A nanobody against a Lactobacillus bacteriocin immunity protein

The site on this Lactobacillus bacteriocin immunity protein posed a mixed chemical problem. Two helical stretches and a short loop placed nonpolar groups close to acidic and basic side chains. A binder had to cover the former while giving the latter suitable partners or leaving them in water. All structures and binding outcomes described here came from computation, and none was measured.

Target sequence: MARKKKFPKGKSMIGVGALNELKPQNDNFVIKVRSLIDANPEVMANQTIMKFLELALFRANEGEPVNEVAKTLDDELSGYLVKNGFKAPKGVQGLQRELKQYTEVL

Starting nanobody sequence: QVQLQESGGGLVQAGGSLRLSCAASGYTGGIEIMGWYRQAPGKEREFVAAIFVTGLIFYADSVKGRFTISRDNAKNTVYLQMNSLKPEDTAVYYCAALDYDDDIENYWGQGTQVTVSS

A model of the two together, with the target as the first chain:
């Protein structure tokens, strides 16, 4: 009986299905970010960028909504770019393009 | 070829205001970020403010509350309203733009002098 057409108690179409959809998105995000780190030594060598990435991985692994985690990470990377003369380690620009697919919920 | 043209610099007394403009031309793709950097004699170029095509804005801590950046996306023009100017704001102000293409360098204007006298 969940806010729409009446349903039996405990069989909400929002419940279990929504949680399952969020977990695959978080796992996919974590894999994508780890792959970027592994493929780009200049990212791995940058302490500031790595701090942003490690926090994003932690939040995703804790189950935070991936759209919020990705938005925060994108903002942090953009801040790095503007504070560092519009320059960032190779791979960061590609990551920001990939993050756009996660910034929309569901 | 992208070209950036600054205007609005000059001499102003401390506490005064100036408005800088920067128009972009010659671009063939989207310009995602436009902004301002400054360089005082004997110092490294430092970030002042930037605005994204989406409206996201960043300021250097030293100018927050005094400077306001804005953008007219239809004209690809960025503005910097500088209020409560201090002698420490004296510098050449450079307009900058960034395209997110991997092979394209960011673009810089020729610079405009801002001098704040006491």
């Amino acid at each position: 009986m969940a806010r729409k057409k009446k349903f039996p108690k405990g069989k909400s179409m929002i419940g279990v299905g929504a949680l399952n959809e969020l977990k695959p998105q978080n796992d996919n995000f974590v894999i994508k970010v780890r792959s970027l780190i592994d493929a780009n030594p200049e990212v791995m060598a940058n302490q500031t960028i790595m701090k942003f990435l490690e926090l994003a991985l932690f939040r995703a692994n804790e189950g935070e909504p991936v759209n919020e985690v990705a938005k925060t990470l994108d903002d942090e990377l953009s801040g790095y770019l503007v504070k560092n003369g519009f320059k960032a380690p190779k791979g960061v620009q590609g990551l920001q393009r990939e993050l756009k697919q996660y910034t929309e919920v569901l | 070829q992208v070209q950036l043209q600054e205007s609005g610099g000059g001499l102003v007394q401390a506490g005064g205001s100036l408005r800088l403009s920067c128009a972009a031309s010659g671009y063939t793709g989207g310009i995602e970020i436009m902004g301002w950097y400054r360089q005082a004699p004997g110092k490294e170029r430092e970030f002042v403010a930037a605005i994204f095509v989406t409206g996201l804005i960043f300021y250097a801590d030293s100018v927050k509350g005094r400077f306001t950046i804005s953008r007219d996306n239809a004209k690809n023009t960025v503005y910097l309203q500088m209020n409560s100017l201090k002698p420490e704001d004296t510098a050449v102000y450079y307009c900058a733009a960034l395209d997110y293409d991997d092979d394209i360098e960011n673009y810089w204007g020729q610079g405009t002098q801002v001098t704040v006298s006491s």

Residues are numbered sequentially along each chain, without an antibody numbering scheme. In the starting model, the binder's F47, A50, F52 and F58 surrounded target V82, and its I33, Y37, A96, L98 and N106 lay against target F86. From CDR3, Y100 touched target Q93 and D102 formed a salt bridge with target R97. Each mutant was compared with the parent, meaning the best design up to that point. All edits were in the binder.

Swapped into the parent, A50→I and A97→V impaired predicted binding. A50 had rested on target V82, A97 had grazed target F86, and the mutant could not be placed reliably on the target. Branched side chains may have been too bulky here, although neither edit was tested alone. The parent was retained.

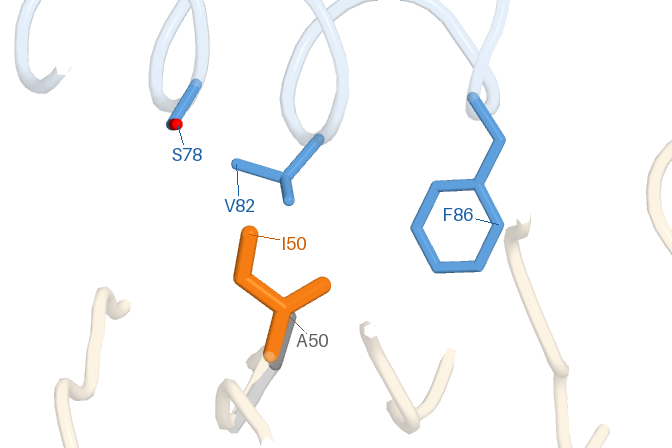
A50→I near target S78, V82 and F86, overlaid on the parent's pose, with the old side chain gray, the new one orange and target residues blue. Throughout, dashed lines are the polar contacts of just the one model drawn; the discussion ignores those that don't recur across predictions.

When F58→D, L98→P and D102→N were introduced, predicted binding declined, and the edits were dropped. The model gave no dependable arrangement of the complex. F58 had covered target S78, G79 and V82, L98 had met target F86, and D102 had paired with target R97. Trading an aromatic ring for a charge, constraining the backbone with proline and neutralizing an acid were all possible costs.

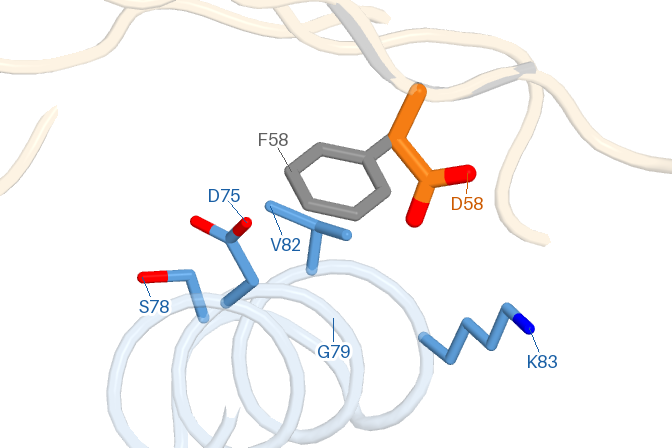
F58→D overlaid on the parent's pose, near target D75, S78, G79, V82 and K83.

Following E32→K and F52→Q, the modeled complex showed improved binding. E32 had made no lasting contact, whereas the lysine formed a salt bridge with target D74 and lay against Q96. Glutamine replaced the ring's packing on target S78 and V82 with hydrogen bonds to D74 and S78. The binder's I33 now reached target S78 and V82, and its L56 reached D75, while its N106 lost a hydrogen bond to the G85 backbone. Removing an acid near target D74 may have helped, but the edits shared the credit. This mutant became the parent.

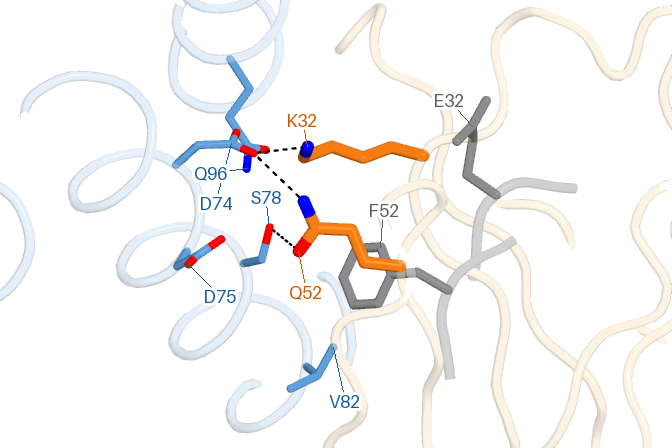
F52→Q and E32→K beside target D74, D75, S78, V82 and Q96.

What Q52→Y, F58→W and Y100→S did was greatly reduce predicted binding, leaving the complex without a well-defined geometry. The edits put larger rings where Q52 had bonded to target D74 and S78 and where F58 had fitted against the helix. They also removed the tyrosine that had lain along target Q96, R97 and K100. Crowding in CDR2 was one plausible cause, and the parent stood.

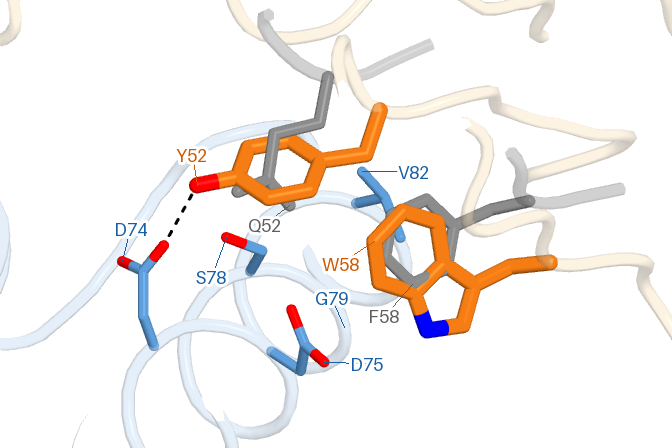
F58→W and Q52→Y near target D74, D75, S78, G79 and V82.

The next edit modeled was Q52→V, and it appeared to enhance binding. Glutamine's hydrogen bonds to target D74 and S78 disappeared, and valine only brushed S78, so the contacts did not explain the gain. Hydrogen bonds at an interface must repay the cost of shedding water and immobilizing a side chain, and these perhaps had not. Valine was carried forward.

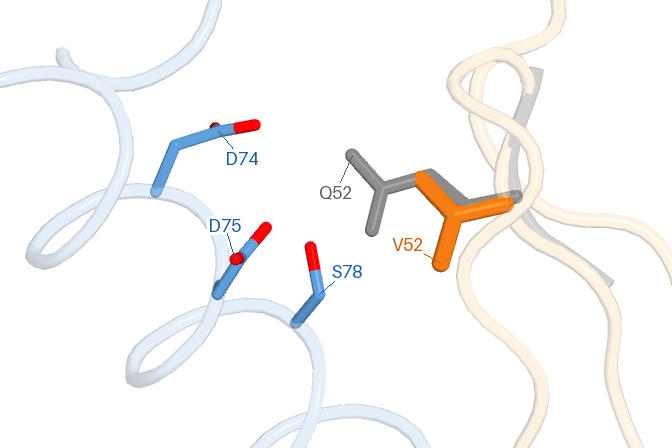
Q52→V beside target D74, D75 and S78.

With A50→M, L56→I and Y100→F in the binder, binding was expected to weaken sharply, and no reliable pose emerged. L56 had touched target D75 and Y100 had lain along Q96, R97 and K100, but both received similar replacements. The larger change put methionine where alanine had met target V82. Crowding there was a reasonable but unproven explanation, and all three edits were discarded.

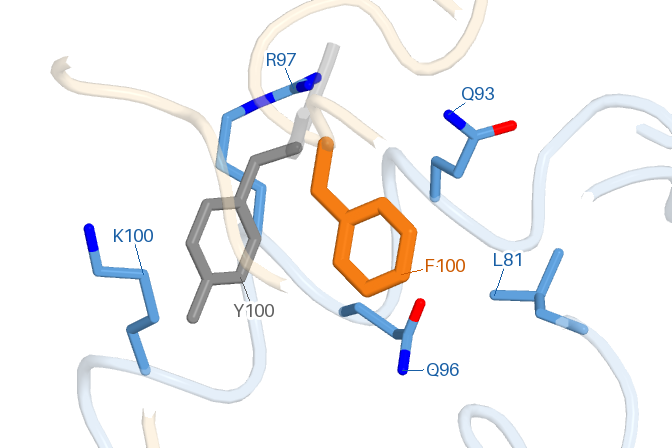
Y100→F overlaid on the parent's pose, near target L81, Q93, Q96, R97 and K100.

Swapped into the parent, D99→L, Y100→D and N106→D boosted predicted binding. The aspartate at 100 gave up tyrosine's broad packing and its backbone bond to target R97 for a salt bridge with target K100. Positions 99 and 106 lost hydrogen bonds to target Q93 and the F86 backbone, respectively, though D106 still lay against F86. The binder's D102 gained a salt bridge with target R97, and its I104 met Q93 as D102 left it, while K32 withdrew from target Q96. Acids plausibly suited this basic stretch of helix, and the three edits passed together into the new parent.

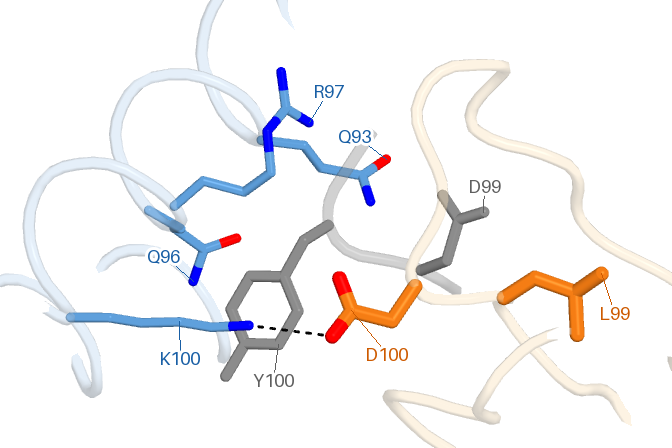
Y100→D and D99→L near target Q93, Q96, R97 and K100.

When I104→G was introduced, predicted binding improved, and the edit was kept. Isoleucine had leaned on target Q93, which glycine scarcely reached. Reduced contact did not itself account for the gain. Glycine may have let CDR3 turn more easily, or spared it a nonpolar side chain in polar surroundings.

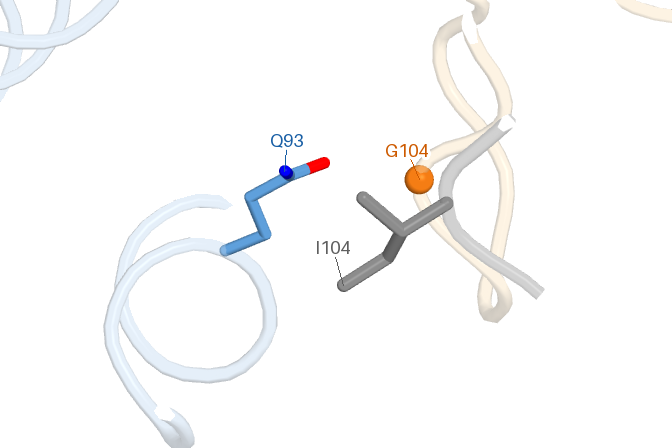
I104→G beside target Q93.

Following D103→E, the complex showed essentially unchanged predicted binding. Neither acid made a persistent contact with the target, so the extra methylene apparently had nothing to act on. The parent kept D103.

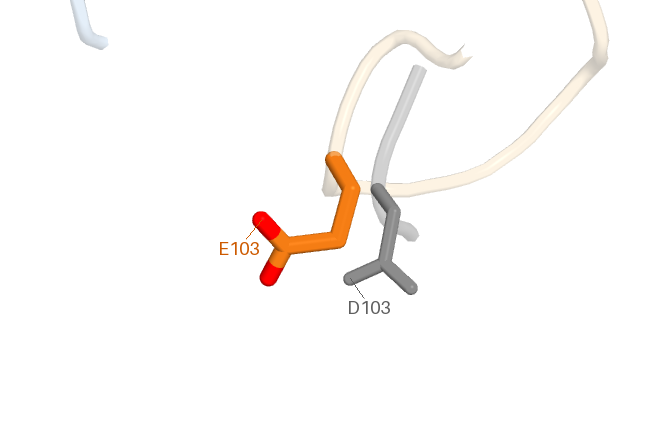
D103→E, with no target residue close enough to be drawn.

What I33→A, L98→F and D106→Q did was cut predicted binding severely. Alanine still touched target F86 but lost isoleucine's reach to V82. Phenylalanine met target G85 and F86 where leucine had met F86 and Q93, and glutamine made only glancing contact with G85 and F86. The binder's A96 also lost its hold on F86. Together the edits seemed to have disturbed the fit around that ring, and none was adopted.

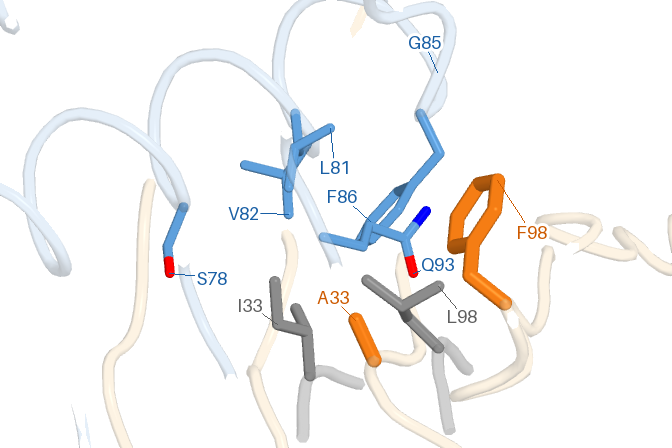
L98→F and I33→A near target S78, L81, V82, G85, F86 and Q93.

Modeled next was D101→F, which appeared to leave binding unaffected. Aspartate had only skimmed target R97, and phenylalanine found no regular partner. Tolerance of so different a side chain suggested that this position lay outside the working interface. The parent stayed as it was.

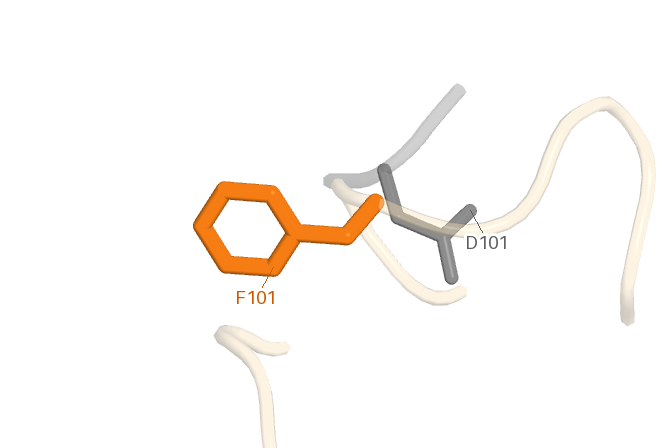
D101→F, with no target residue near enough to appear.

With K32→R, D102→S and D106→S introduced, binding was expected to stay about the same. Arginine hydrogen-bonded to target Q96 instead of pairing with D74. Serine at 102 lost both the salt bridge and the backbone bond to target R97, while serine at 106 still lay against F86. Unless the edits offset one another, these salt bridges contributed little. The mutant did not replace the parent.

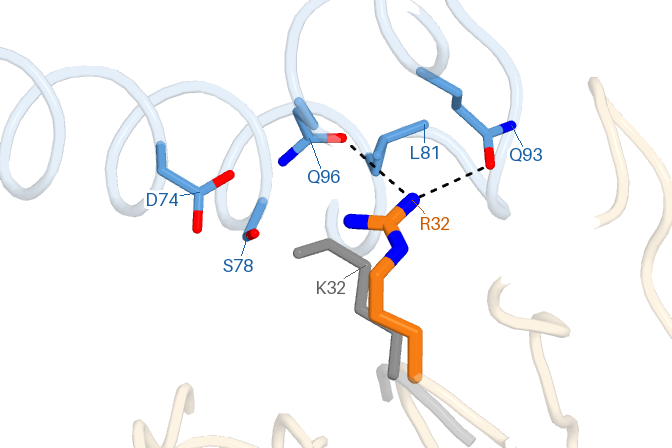
K32→R near target D74, S78, L81, Q93 and Q96.

Swapped into the parent, K32→A and D102→P likewise made little difference to predicted binding and were not kept. Alanine had no stable contact and proline only grazed target R97, so the salt bridges to target D74 and R97 were again absent, this time with no new bond in exchange. Exposed ion pairs often yield little because water already solvates both partners well.

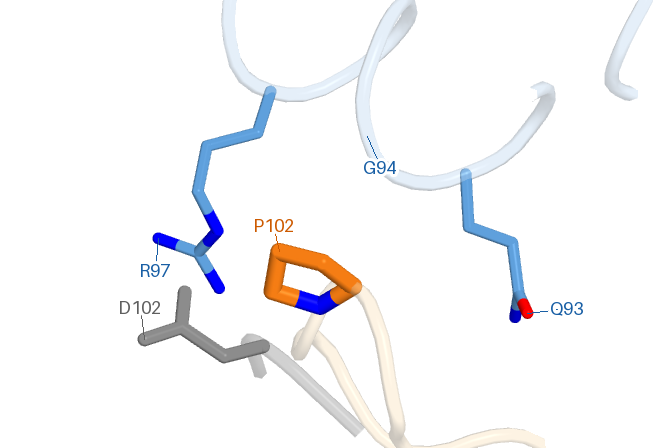
D102→P beside target Q93, G94 and R97.

When L56→Y and A97→M were introduced, predicted binding declined. Tyrosine lay on target D75 as leucine had, methionine remained as marginal to target F86 as alanine, and the binder's V52 settled against target S78. These contacts offered no clear reason for the loss, and the parent was retained.

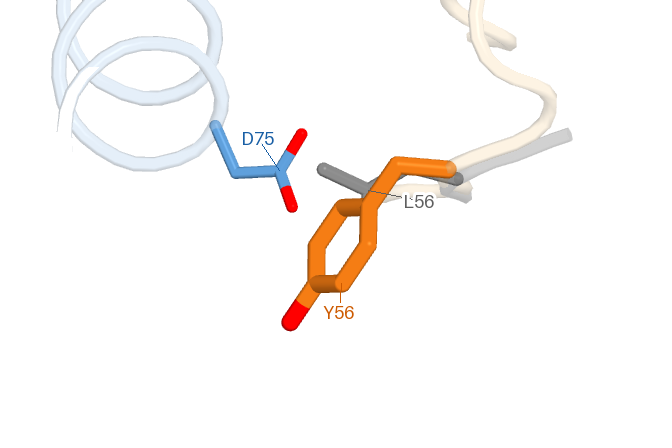
L56→Y beside target D75.

Following I33→K, L98→I and D102→T, the model showed greatly impaired binding and no trustworthy placement of the binder. I33 had spanned target V82 and F86, and L98 had spanned F86 and Q93. Since losing the bridge from D102 to target R97 had been tolerated before, the likelier causes were a charge on the nonpolar patch or altered branching at 98. The edits were set aside.

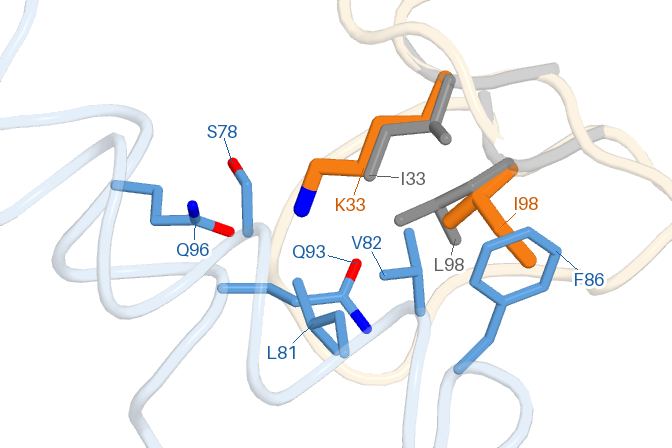
I33→K and L98→I overlaid on the parent's pose, near target S78, L81, V82, F86, Q93 and Q96.

What K32→M and F58→N did was strongly reduce predicted binding, again without a settled pose, so the parent stood. K32 had paired with target D74, but mutants with arginine or alanine there had held their ground. Suspicion therefore fell on position 58, where a small amide could hardly cover target S78, G79 and V82 as the phenyl ring had.

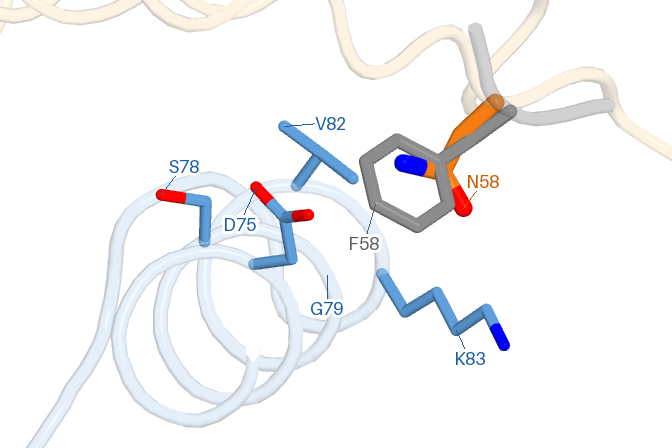
F58→N near target D75, S78, G79, V82 and K83.

The edit D100→T was modeled alone, and it appeared to impair binding. The salt bridge with target K100 vanished and threonine only brushed R97. A new backbone hydrogen bond from the binder's G104 to target Q93 did not compensate. This ion pair, unlike those at 32 and 102, seemed to matter, and aspartate was retained.

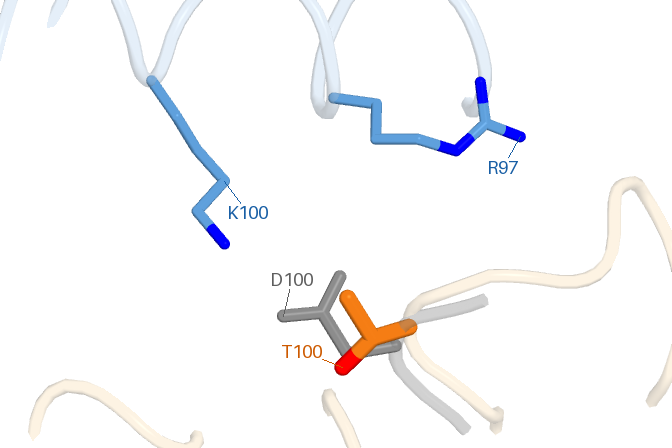
D100→T beside target R97 and K100.

With F58→Y, L98→F and D102→N in the binder, binding was expected to weaken greatly, and the parent was kept. Tyrosine hydrogen-bonded to the target backbone at D75 and G79 and still covered G79 and V82, though no longer S78. Phenylalanine added target L81 to leucine's contacts, the binder's Y37 met target F86, and asparagine lost touch with R97. The added contacts did not explain the decline, though both mutants carrying L98→F had fared badly, suggesting that a ring fitted poorly there.

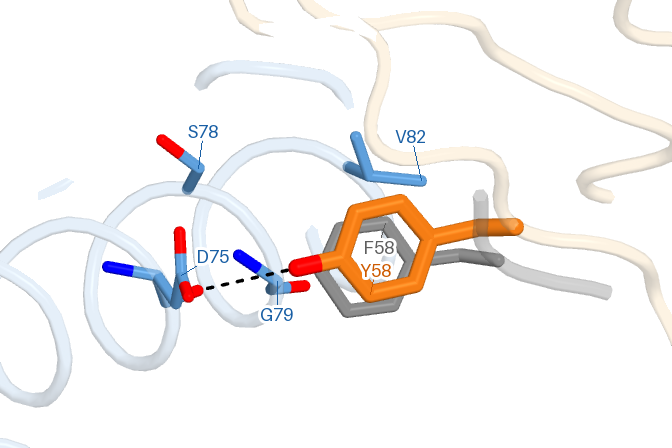
F58→Y beside target D75, S78, G79 and V82.

Swapped into the parent, A50→S, A97→Q and L98→G severely impaired predicted binding and left the pose uncertain. Serine put a hydroxyl where alanine had met target V82, glutamine added polar bulk near target F86, and glycine removed the side chain that had covered F86 and Q93. Any of these could have undermined the nonpolar center, and none was carried forward.

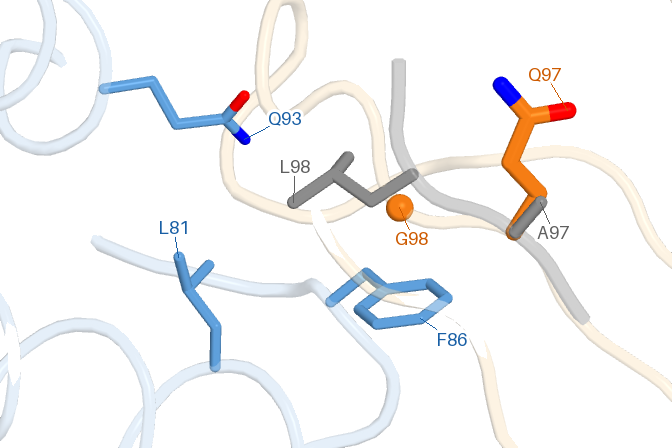
L98→G and A97→Q overlaid on the parent's pose, near target L81, F86 and Q93.

The best design overall was thus the parent established by I104→G, which also carried E32→K, F52→V, D99→L, Y100→D and N106→D. It was predicted to bind far better than the starting nanobody, with a confidently modeled interface.

Its sequence: QVQLQESGGGLVQAGGSLRLSCAASGYTGGIKIMGWYRQAPGKEREFVAAIVVTGLIFYADSVKGRFTISRDNAKNTVYLQMNSLKPEDTAVYYCAALLDDDDGEDYWGQGTQVTVSS

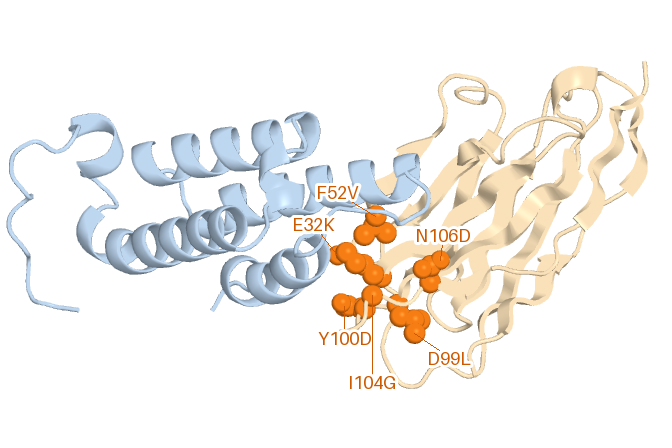
The whole final complex, with the target pale blue, the binder pale orange and side chains that differ from the start as orange spheres.

The predictions favored a close nonpolar fit around target V82 and F86. The binder's I33 spanned both, F47, A50 and F58 enclosed V82, and A96, L98 and W108 met F86, while Y37 hydrogen-bonded to the V82 backbone. They favored retaining isoleucine at 33, alanine at 50 and 97, phenylalanine at 58 and leucine at 98. Every mutant altering one of these did worse, although each carried several edits, so added bulk, polarity or cavities there were best avoided.

Around that center, the predictions favored a compact valine at 52, glycine at 104 and an aspartate at 100 facing target K100. Binder positions 32, 101, 102 and 103 tolerated substitution, and 106 accepted serine as well as aspartate. Additional hydrogen bonds and salt bridges were not in themselves a guide to better predicted binding.